# Antibody variants against a lysine-bearing helix of a Ruminococcus protein

A lysine projecting from a helix near the target's C-terminus was the most distinctive residue of the site, met by every binding loop of the antibody's light chain. The target was a fluoroacetyl-CoA-specific thioesterase-like domain-containing protein from Ruminococcus, and the binder was an Fv with a heavy chain (HC) and a light chain (LC). All structures and binding outcomes described here were computed, not measured experimentally.

Target sequence: MKDITIGLTGTSELTVSENELAKNVGSGSLEVFATPVMIMLMEKAACSCITEYLEGDETTVGTEMNVKHTSATPKNMKVCAEAELLEVNGRELIFSVKAYDEAGDIGSGIHKRFLVYGDKFIQKTYSKI

Starting design: VH: QVQLVQSGAEVKKPGASVKVSCKASGYTFTDDYINWVRQAPRQGLEWMGMINPDDGYTRYAQKFKDRVTMTRDTSTSTVYMELSSLRSEDTAVYYCAREGLNENHEIVVYWGQGTLVTVSS VL: DIVMTQTPLSLSVTPGQPASISCRSSESLLFPLNITSLYWYLHKPGQPPQLLIYLVNKRASGVPDRFSGSGSGTDFTLKISRVEAEDVGVYYCMQDEDFPPTFGGGTKVEIK

Predicted starting complex, target first:
Amino acid sequence: MKDITIGLTGTSELTVSENELAKNVGSGSLEVFATPVMIMLMEKAACSCITEYLEGDETTVGTEMNVKHTSATPKNMKVCAEAELLEVNGRELIFSVKAYDEAGDIGSGIHKRFLVYGDKFIQKTYSKI
Amino acid sequence: QVQLVQSGAEVKKPGASVKVSCKASGYTFTDDYINWVRQAPRQGLEWMGMINPDDGYTRYAQKFKDRVTMTRDTSTSTVYMELSSLRSEDTAVYYCAREGLNENHEIVVYWGQGTLVTVSS
Amino acid sequence: DIVMTQTPLSLSVTPGQPASISCRSSESLLFPLNITSLYWYLHKPGQPPQLLIYLVNKRASGVPDRFSGSGSGTDFTLKISRVEAEDVGVYYCMQDEDFPPTFGGGTKVEIK
């Protein structure tokens, strides 16, 4: 991994469609933006902070997501997630993550990722079968 | 059958270079990294570096990074390890190795037969 | 680089008796969501190294069940429940968890 600095930022966004509603994802029964989709968007934002610093088959895997979903979002509204790299502890990367819709904040928390070598990681995972 | 076949033994003088080949067969050449490991007389195993045959990406142990170059030729399914500025301490058996999964999802490691490189004046 | 320290440096074992080899890493190899890449090899003169144990405790294909591995974090162990004549050689642990991969210094096993 190239030299990496604390404070790198990344973003990700979507417009809530049928596919992102809790009812249709299967995570809840209502036609509102699903919590797991907000979490996925936060994870994408965190990955975007560091993509340009990865070398060879390096990648990261998520190890912890500790967030709150604090406001509901209707269909057809835009949602944005933002991430900031807070700490680098060897291969461990710690991010702040937040999300907001067109009306304001909808979630925030801490996300941890771990640097792995992709080919080896897949090989080890599939050796479990 | 997966095979790694290495080039033959070499005798070199101090300051010269050596290039050892490792020809792969029996699997898709670009699927897995090829590692290089050596063993000097009366010493342990020592990892030197690796190459991804797909894109040519290399990583080297710090000890060798200024003297080693690993390359591949996809048309012949062959990787090469070149060690320059040879010293007597570089006298060793050099191995190429490939790690993968078998049909039962068990990790297997395939080794070349080894190449003795002797560095003497 | 992670230093892998093996003990003992050599073993002389009566055939049929157990043997135990210790491998200690200079840093913990225990990480979240991860299977520790800790390997054991047997190296006999004139042959390439032979993989015995992968991922701490999994026997490689064709390896007899008298070989077992265990451990976590910094401490790992290879056990041979009953040593046989073909088990003679130098045993190496190897970590491939943190770059670069590193081998232990080796443990020579001989028959008494």

Numbering ran sequentially along each chain, without an antibody scheme. In the starting design that lysine, target Lys124, was surrounded by LC Asn34, Ile35, Ser37, Leu55 and Glu97. One helical turn away, target Lys120 formed salt bridges with HC Glu99 and LC Asp96. Each trial mutated the best variant so far, called the working design, and was compared with it.

## Trial 1: LC E97D

LC Glu97, in CDR-L3, formed salt bridges with target Arg91 and Lys124 and a backbone hydrogen bond with Arg91. Shortening it to aspartate weakened predicted binding, and glutamate was kept. The variant could not be placed reliably, so any explanation is tentative, but the same charge may have lacked sufficient reach.

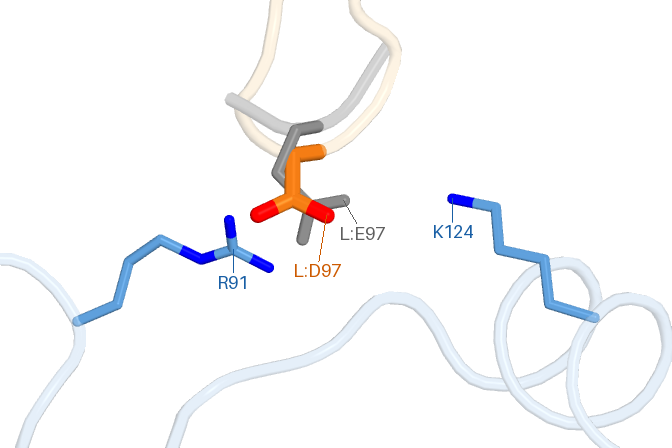
LC E97D beside target Arg91 and Lys124, with the old side chain gray, the new one orange and target residues blue. Throughout, dashed lines are the polar contacts of just the one model drawn; the text goes by what most predictions agree on, which may be fewer bonds.

## Trial 2: LC P101I

LC Pro101, also in CDR-L3, had no stable contact with the target. The isoleucine variant scored above the starting design and became the working design. Isoleucine made no stable contact either, but HC Arg59 gained a salt bridge with target Glu58, and LC Asp98 a hydrogen bond to target Tyr117. The benefit was probably indirect, through altered loop positioning.

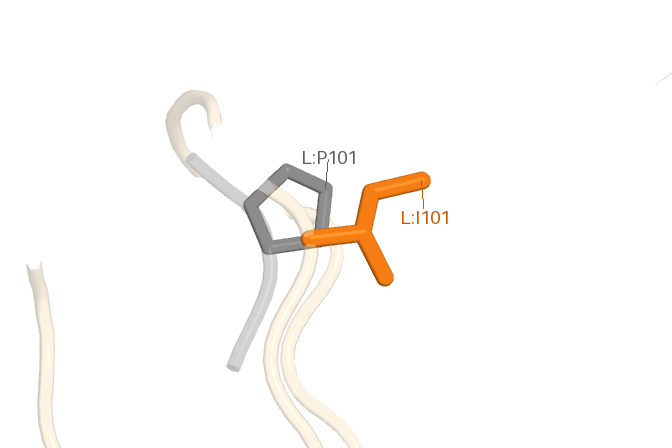
LC P101I, with no target residue near enough to be drawn.

## Trial 3: LC E97K

This mutation reversed the charge of LC Glu97, which now paired with target Lys124 and kept its backbone bond to Arg91. Predicted binding was far weaker, and the mutation was dropped. The backbone bond survived, but the salt bridge and several CDR-L1 contacts disappeared. A lysine was probably repelled by these basic target residues.

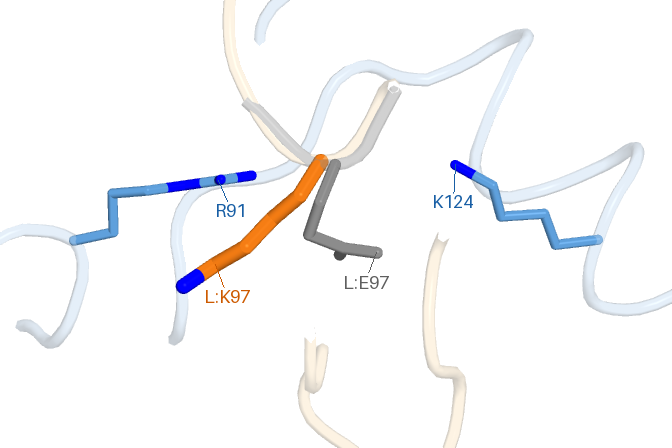
LC E97K with target Arg91 and Lys124.

## Trial 4: LC N34G

LC Asn34, in CDR-L1, hydrogen-bonded to target Lys124. With glycine in its place the design scored about the same, so asparagine stayed. Glycine had no lasting contact, while LC Leu33 shifted from target Thr63 to Phe121 and LC Asp98 settled against target Arg91. The hydrogen bond seemed either dispensable or offset by this repacking.

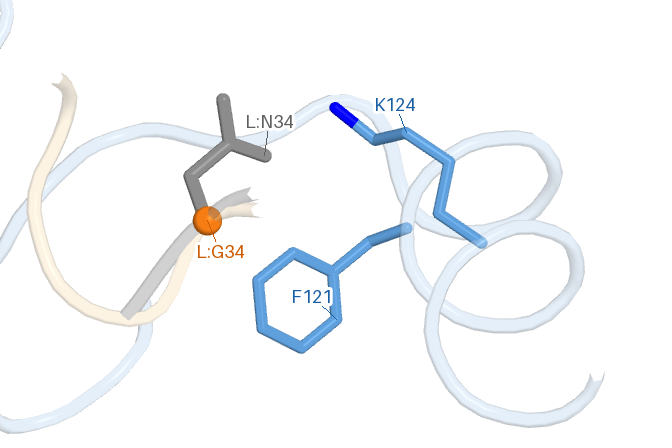
LC N34G with target Phe121 and Lys124.

## Trial 5: HC D32Y and HC Y33D

In CDR-H1, HC Asp32 had no persistent target contact, while HC Tyr33 lay against target Asp119. Exchanging their identities strengthened predicted binding, and both mutations were carried forward. HC Tyr32 found no stable partner, and HC Asp33 placed a negative charge near target Asp119, normally an unfavorable arrangement. The contacts did not explain the gain, and neither mutation was tested alone.

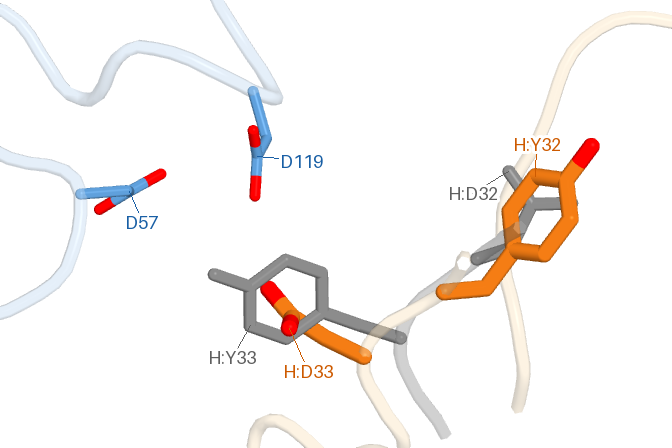
HC D32Y and Y33D with target Asp57 and Asp119.

## Trial 6: LC Y39R

LC Tyr39, in CDR-L1, made a hydrogen bond to target Lys120. Arginine here scored below the working design and was set aside. It brought a positive charge close to that lysine, suggesting repulsion. LC Ser37 also lost its bond to target Lys124, and LC Glu97 its salt bridge with target Arg91.

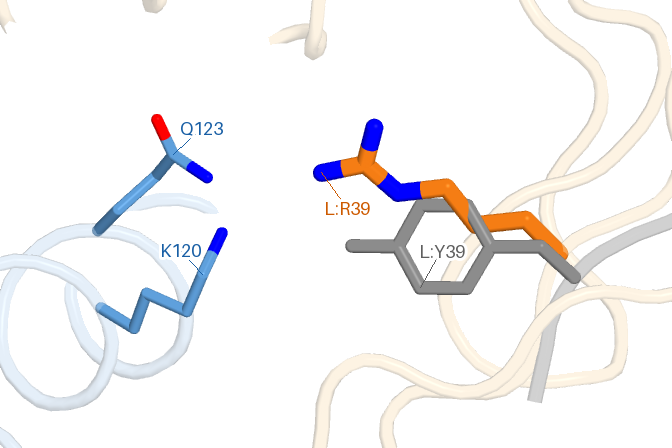
LC Y39R with target Lys120 and Gln123.

## Trial 7: HC E99G and LC D98E

HC Glu99, in CDR-H3, paired with target Lys120 and both touched and hydrogen-bonded to Gln123, while LC Asp98 bonded to target Tyr117. Together the mutations gave weaker predicted binding, and neither was kept. Glycine retained none of the glutamate's contacts, and LC Glu98 traded the Tyr117 bond for a salt bridge with target Arg91. Either loss could have been responsible.

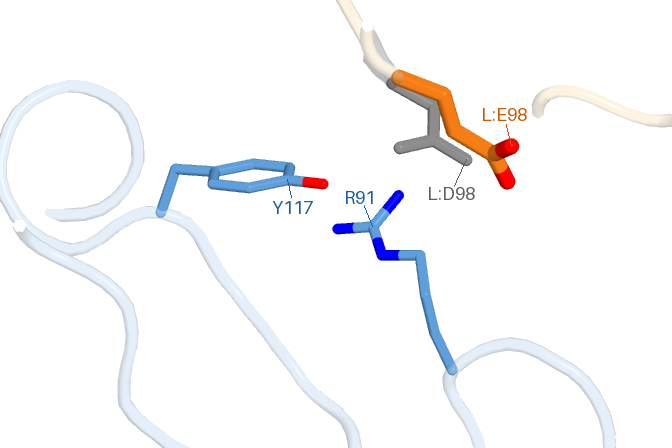
LC D98E with target Arg91 and Tyr117.

## Trial 8: HC H105G

HC His105, in CDR-H3, rested against target Ile129, just beyond the helix. The glycine variant scored below the working design, so histidine remained. Glycine only grazed target Tyr126 and Ser127, and light-chain bonds to the helix lysines rearranged. Covering Ile129 probably required a side chain of some bulk.

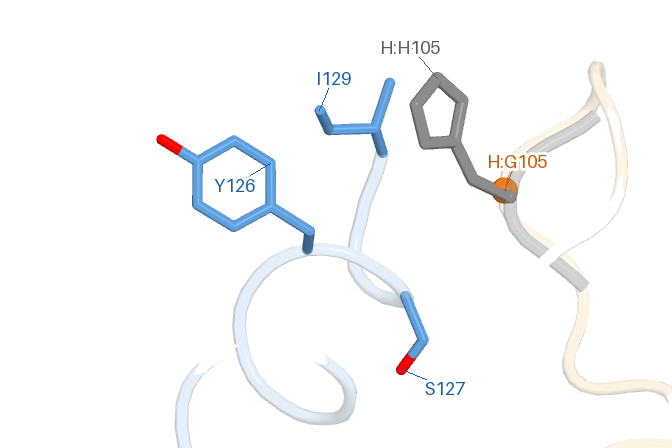
HC H105G with target Tyr126, Ser127 and Ile129.

## Trial 9: LC L55D

LC Leu55, in CDR-L2, lay against target Lys124. Predicted binding weakened with aspartate, and leucine was retained. The new carboxylate formed no salt bridge with the lysine and merely brushed target Ser127. This position seemed better suited to nonpolar packing along the lysine's hydrocarbon stem than to pairing with its charge.

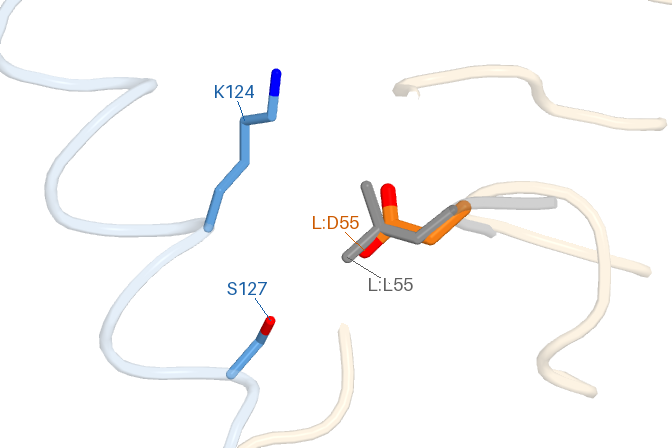
LC L55D with target Lys124 and Ser127.

## Trial 10: HC Y57I and HC H105M

HC Tyr57, in CDR-H2, covered target loop residues Glu55 and Gly56, while HC His105 met target Ile129. The double mutant scored far below the working design and was discarded. Methionine still reached Ile129, whereas isoleucine kept only a faint contact with Gly56. Losing a flat ring against the loop was a plausible cause, although the two effects could not be separated.

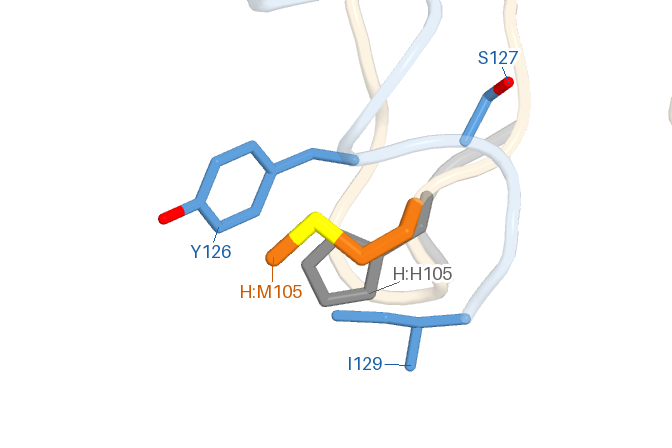
HC H105M with target Tyr126, Ser127 and Ile129.

## Trial 11: LC D98Y

Tyrosine replaced LC Asp98, the hydrogen-bond partner of target Tyr117. Predicted binding was weaker, leaving the working design unchanged. The new ring leaned on target Arg91 and CDR-L1 gained packing, but the bond to Tyr117 was gone. The added contact apparently did not compensate for the small acidic side chain.

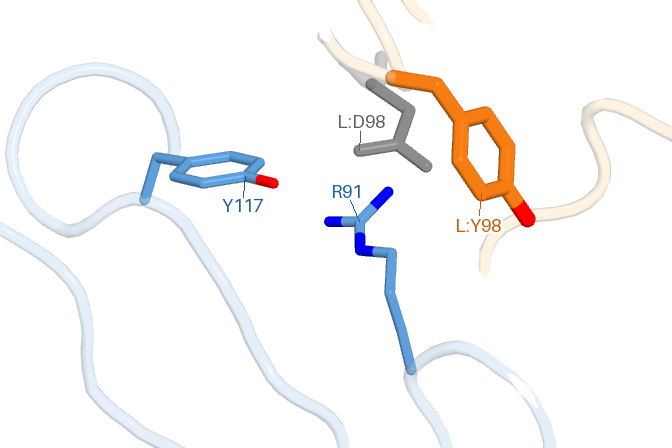
LC D98Y with target Arg91 and Tyr117.

## Trial 12: LC P32L

LC Pro32, in CDR-L1, sat on target strand residues Thr63 and Phe114. Leucine scored below proline and was not adopted. It kept both contacts and added target Phe121, but LC Leu33 left target Val61 and LC Tyr39 lost its bond to target Lys120. Proline's rigidity may have helped to hold the loop in shape.

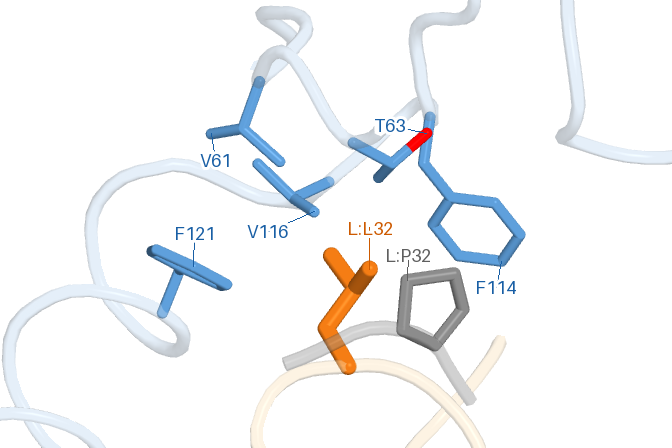
LC P32L with target Val61, Thr63, Phe114, Val116 and Phe121.

## Trial 13: HC L101I and LC E97L

HC Leu101, in CDR-H3, spanned target Gln123, Tyr126 and Ser127, and LC Glu97 formed salt bridges with target Arg91 and Lys124. The pair of mutations weakened predicted binding and was rejected. Isoleucine lost Gln123, while LC Leu97 kept only the backbone bond to Arg91. A cost from removing the charge would fit the earlier Glu97 variants, but isoleucine's different branching may also have contributed.

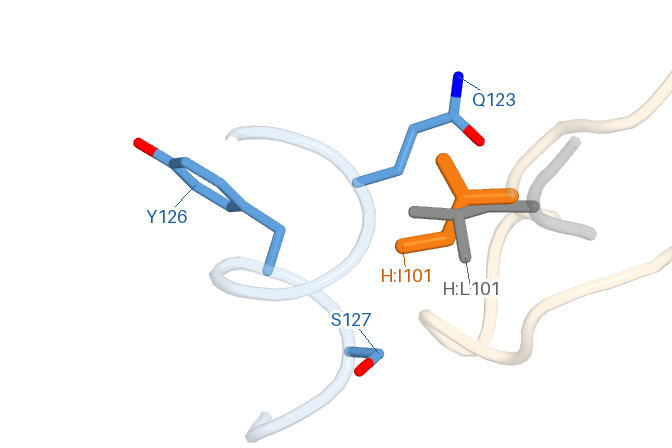
HC L101I with target Gln123, Tyr126 and Ser127.

## Trial 14: LC F31G

The ring of LC Phe31, in CDR-L1, contacted target Phe114. Removing it gave stronger predicted binding, and the glycine variant became the working design. Glycine had no stable contact, but neighboring LC Pro32 moved off target Thr63 and onto Val61 and Val116. Reduced bulk or greater backbone freedom may have seated the proline better on this hydrophobic patch, outweighing the lost links from LC Tyr39 to target Lys120 and LC Glu97 to target Lys124.

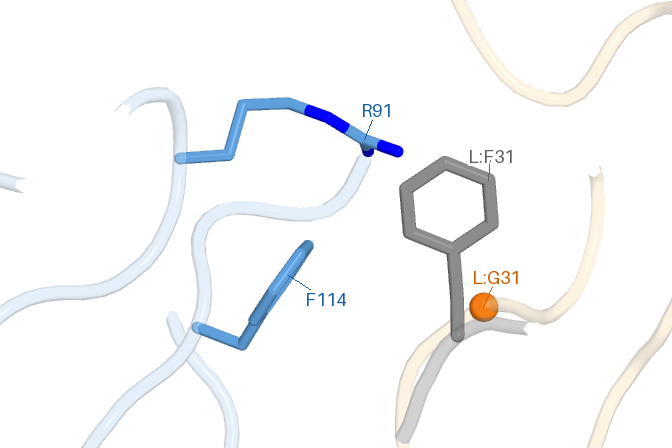
LC F31G with target Arg91 and Phe114.

## Trial 15: LC D98W

LC Asp98 now lay against target Arg91 as well as bonding to Tyr117. With tryptophan there, the variant scored below the working design and was dropped. The indole preserved the Arg91 contact but not the hydrogen bond, and LC Leu33 parted from target Val61. As with tyrosine, aromatic bulk seemed a poor substitute for that bond.

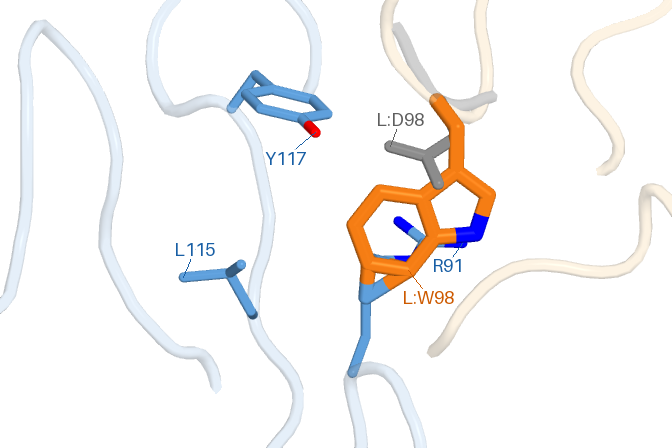
LC D98W with target Arg91, Leu115 and Tyr117.

## Trial 16: LC D98I

Isoleucine replaced the same LC Asp98, with its contacts to target Arg91 and Tyr117. Predicted binding was weaker, and aspartate stayed. Isoleucine touched Arg91, but its side chain could not hydrogen-bond to Tyr117, and LC Asp96 and Glu97 lost their backbone bonds to the target. The missing Tyr117 bond was again a likely cause.

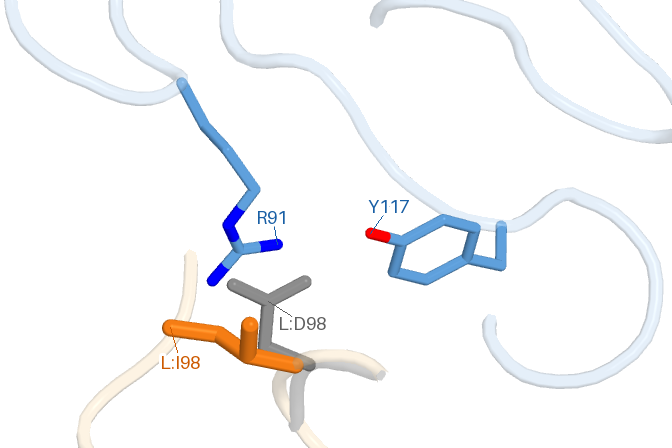
LC D98I with target Arg91 and Tyr117.

## The resulting design

The best design was that of trial 14, carrying HC D32Y, HC Y33D, LC F31G and LC P101I. It scored far above the starting design, and its interface was predicted with confidence.

Final design: VH: QVQLVQSGAEVKKPGASVKVSCKASGYTFTDYDINWVRQAPRQGLEWMGMINPDDGYTRYAQKFKDRVTMTRDTSTSTVYMELSSLRSEDTAVYYCAREGLNENHEIVVYWGQGTLVTVSS VL: DIVMTQTPLSLSVTPGQPASISCRSSESLLGPLNITSLYWYLHKPGQPPQLLIYLVNKRASGVPDRFSGSGSGTDFTLKISRVEAEDVGVYYCMQDEDFPITFGGGTKVEIK

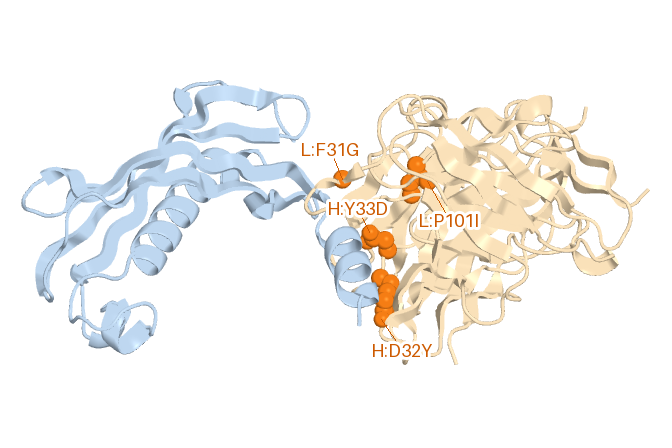
The whole final complex, with the target pale blue, the binder pale orange and side chains that differ from the start as orange spheres.

## What the predictions favored

The predictions favored acidic side chains facing the target's basic residues: HC Glu99 at Lys120, LC Asp96 at Lys120 and Lys124, and LC Glu97 at Arg91. Length appeared to matter along with charge. Glutamate was preferred at LC 97, whereas at LC 98 only aspartate, of the residues tried, bonded to target Tyr117.

Around this charged center, the favored designs packed LC Leu55 against target Lys124, HC Leu101 along the helix, HC His105 against target Ile129 and HC Tyr57 over target Glu55 and Gly56, although HC 57 and 101 were mutated only in pairs. The hydrophobic patch of target Val61, Phe114 and Val116 suited LC Pro32 preceded by glycine. Isoleucine at LC 101 and the HC Tyr32–Asp33 pair were also preferred, without favorable target contacts of their own.

The predictions argued against positive charge at LC 39 or 97, aspartate at LC 55, glycine at HC 105, leucine at LC 32, and aromatic or nonpolar side chains in place of LC Asp98.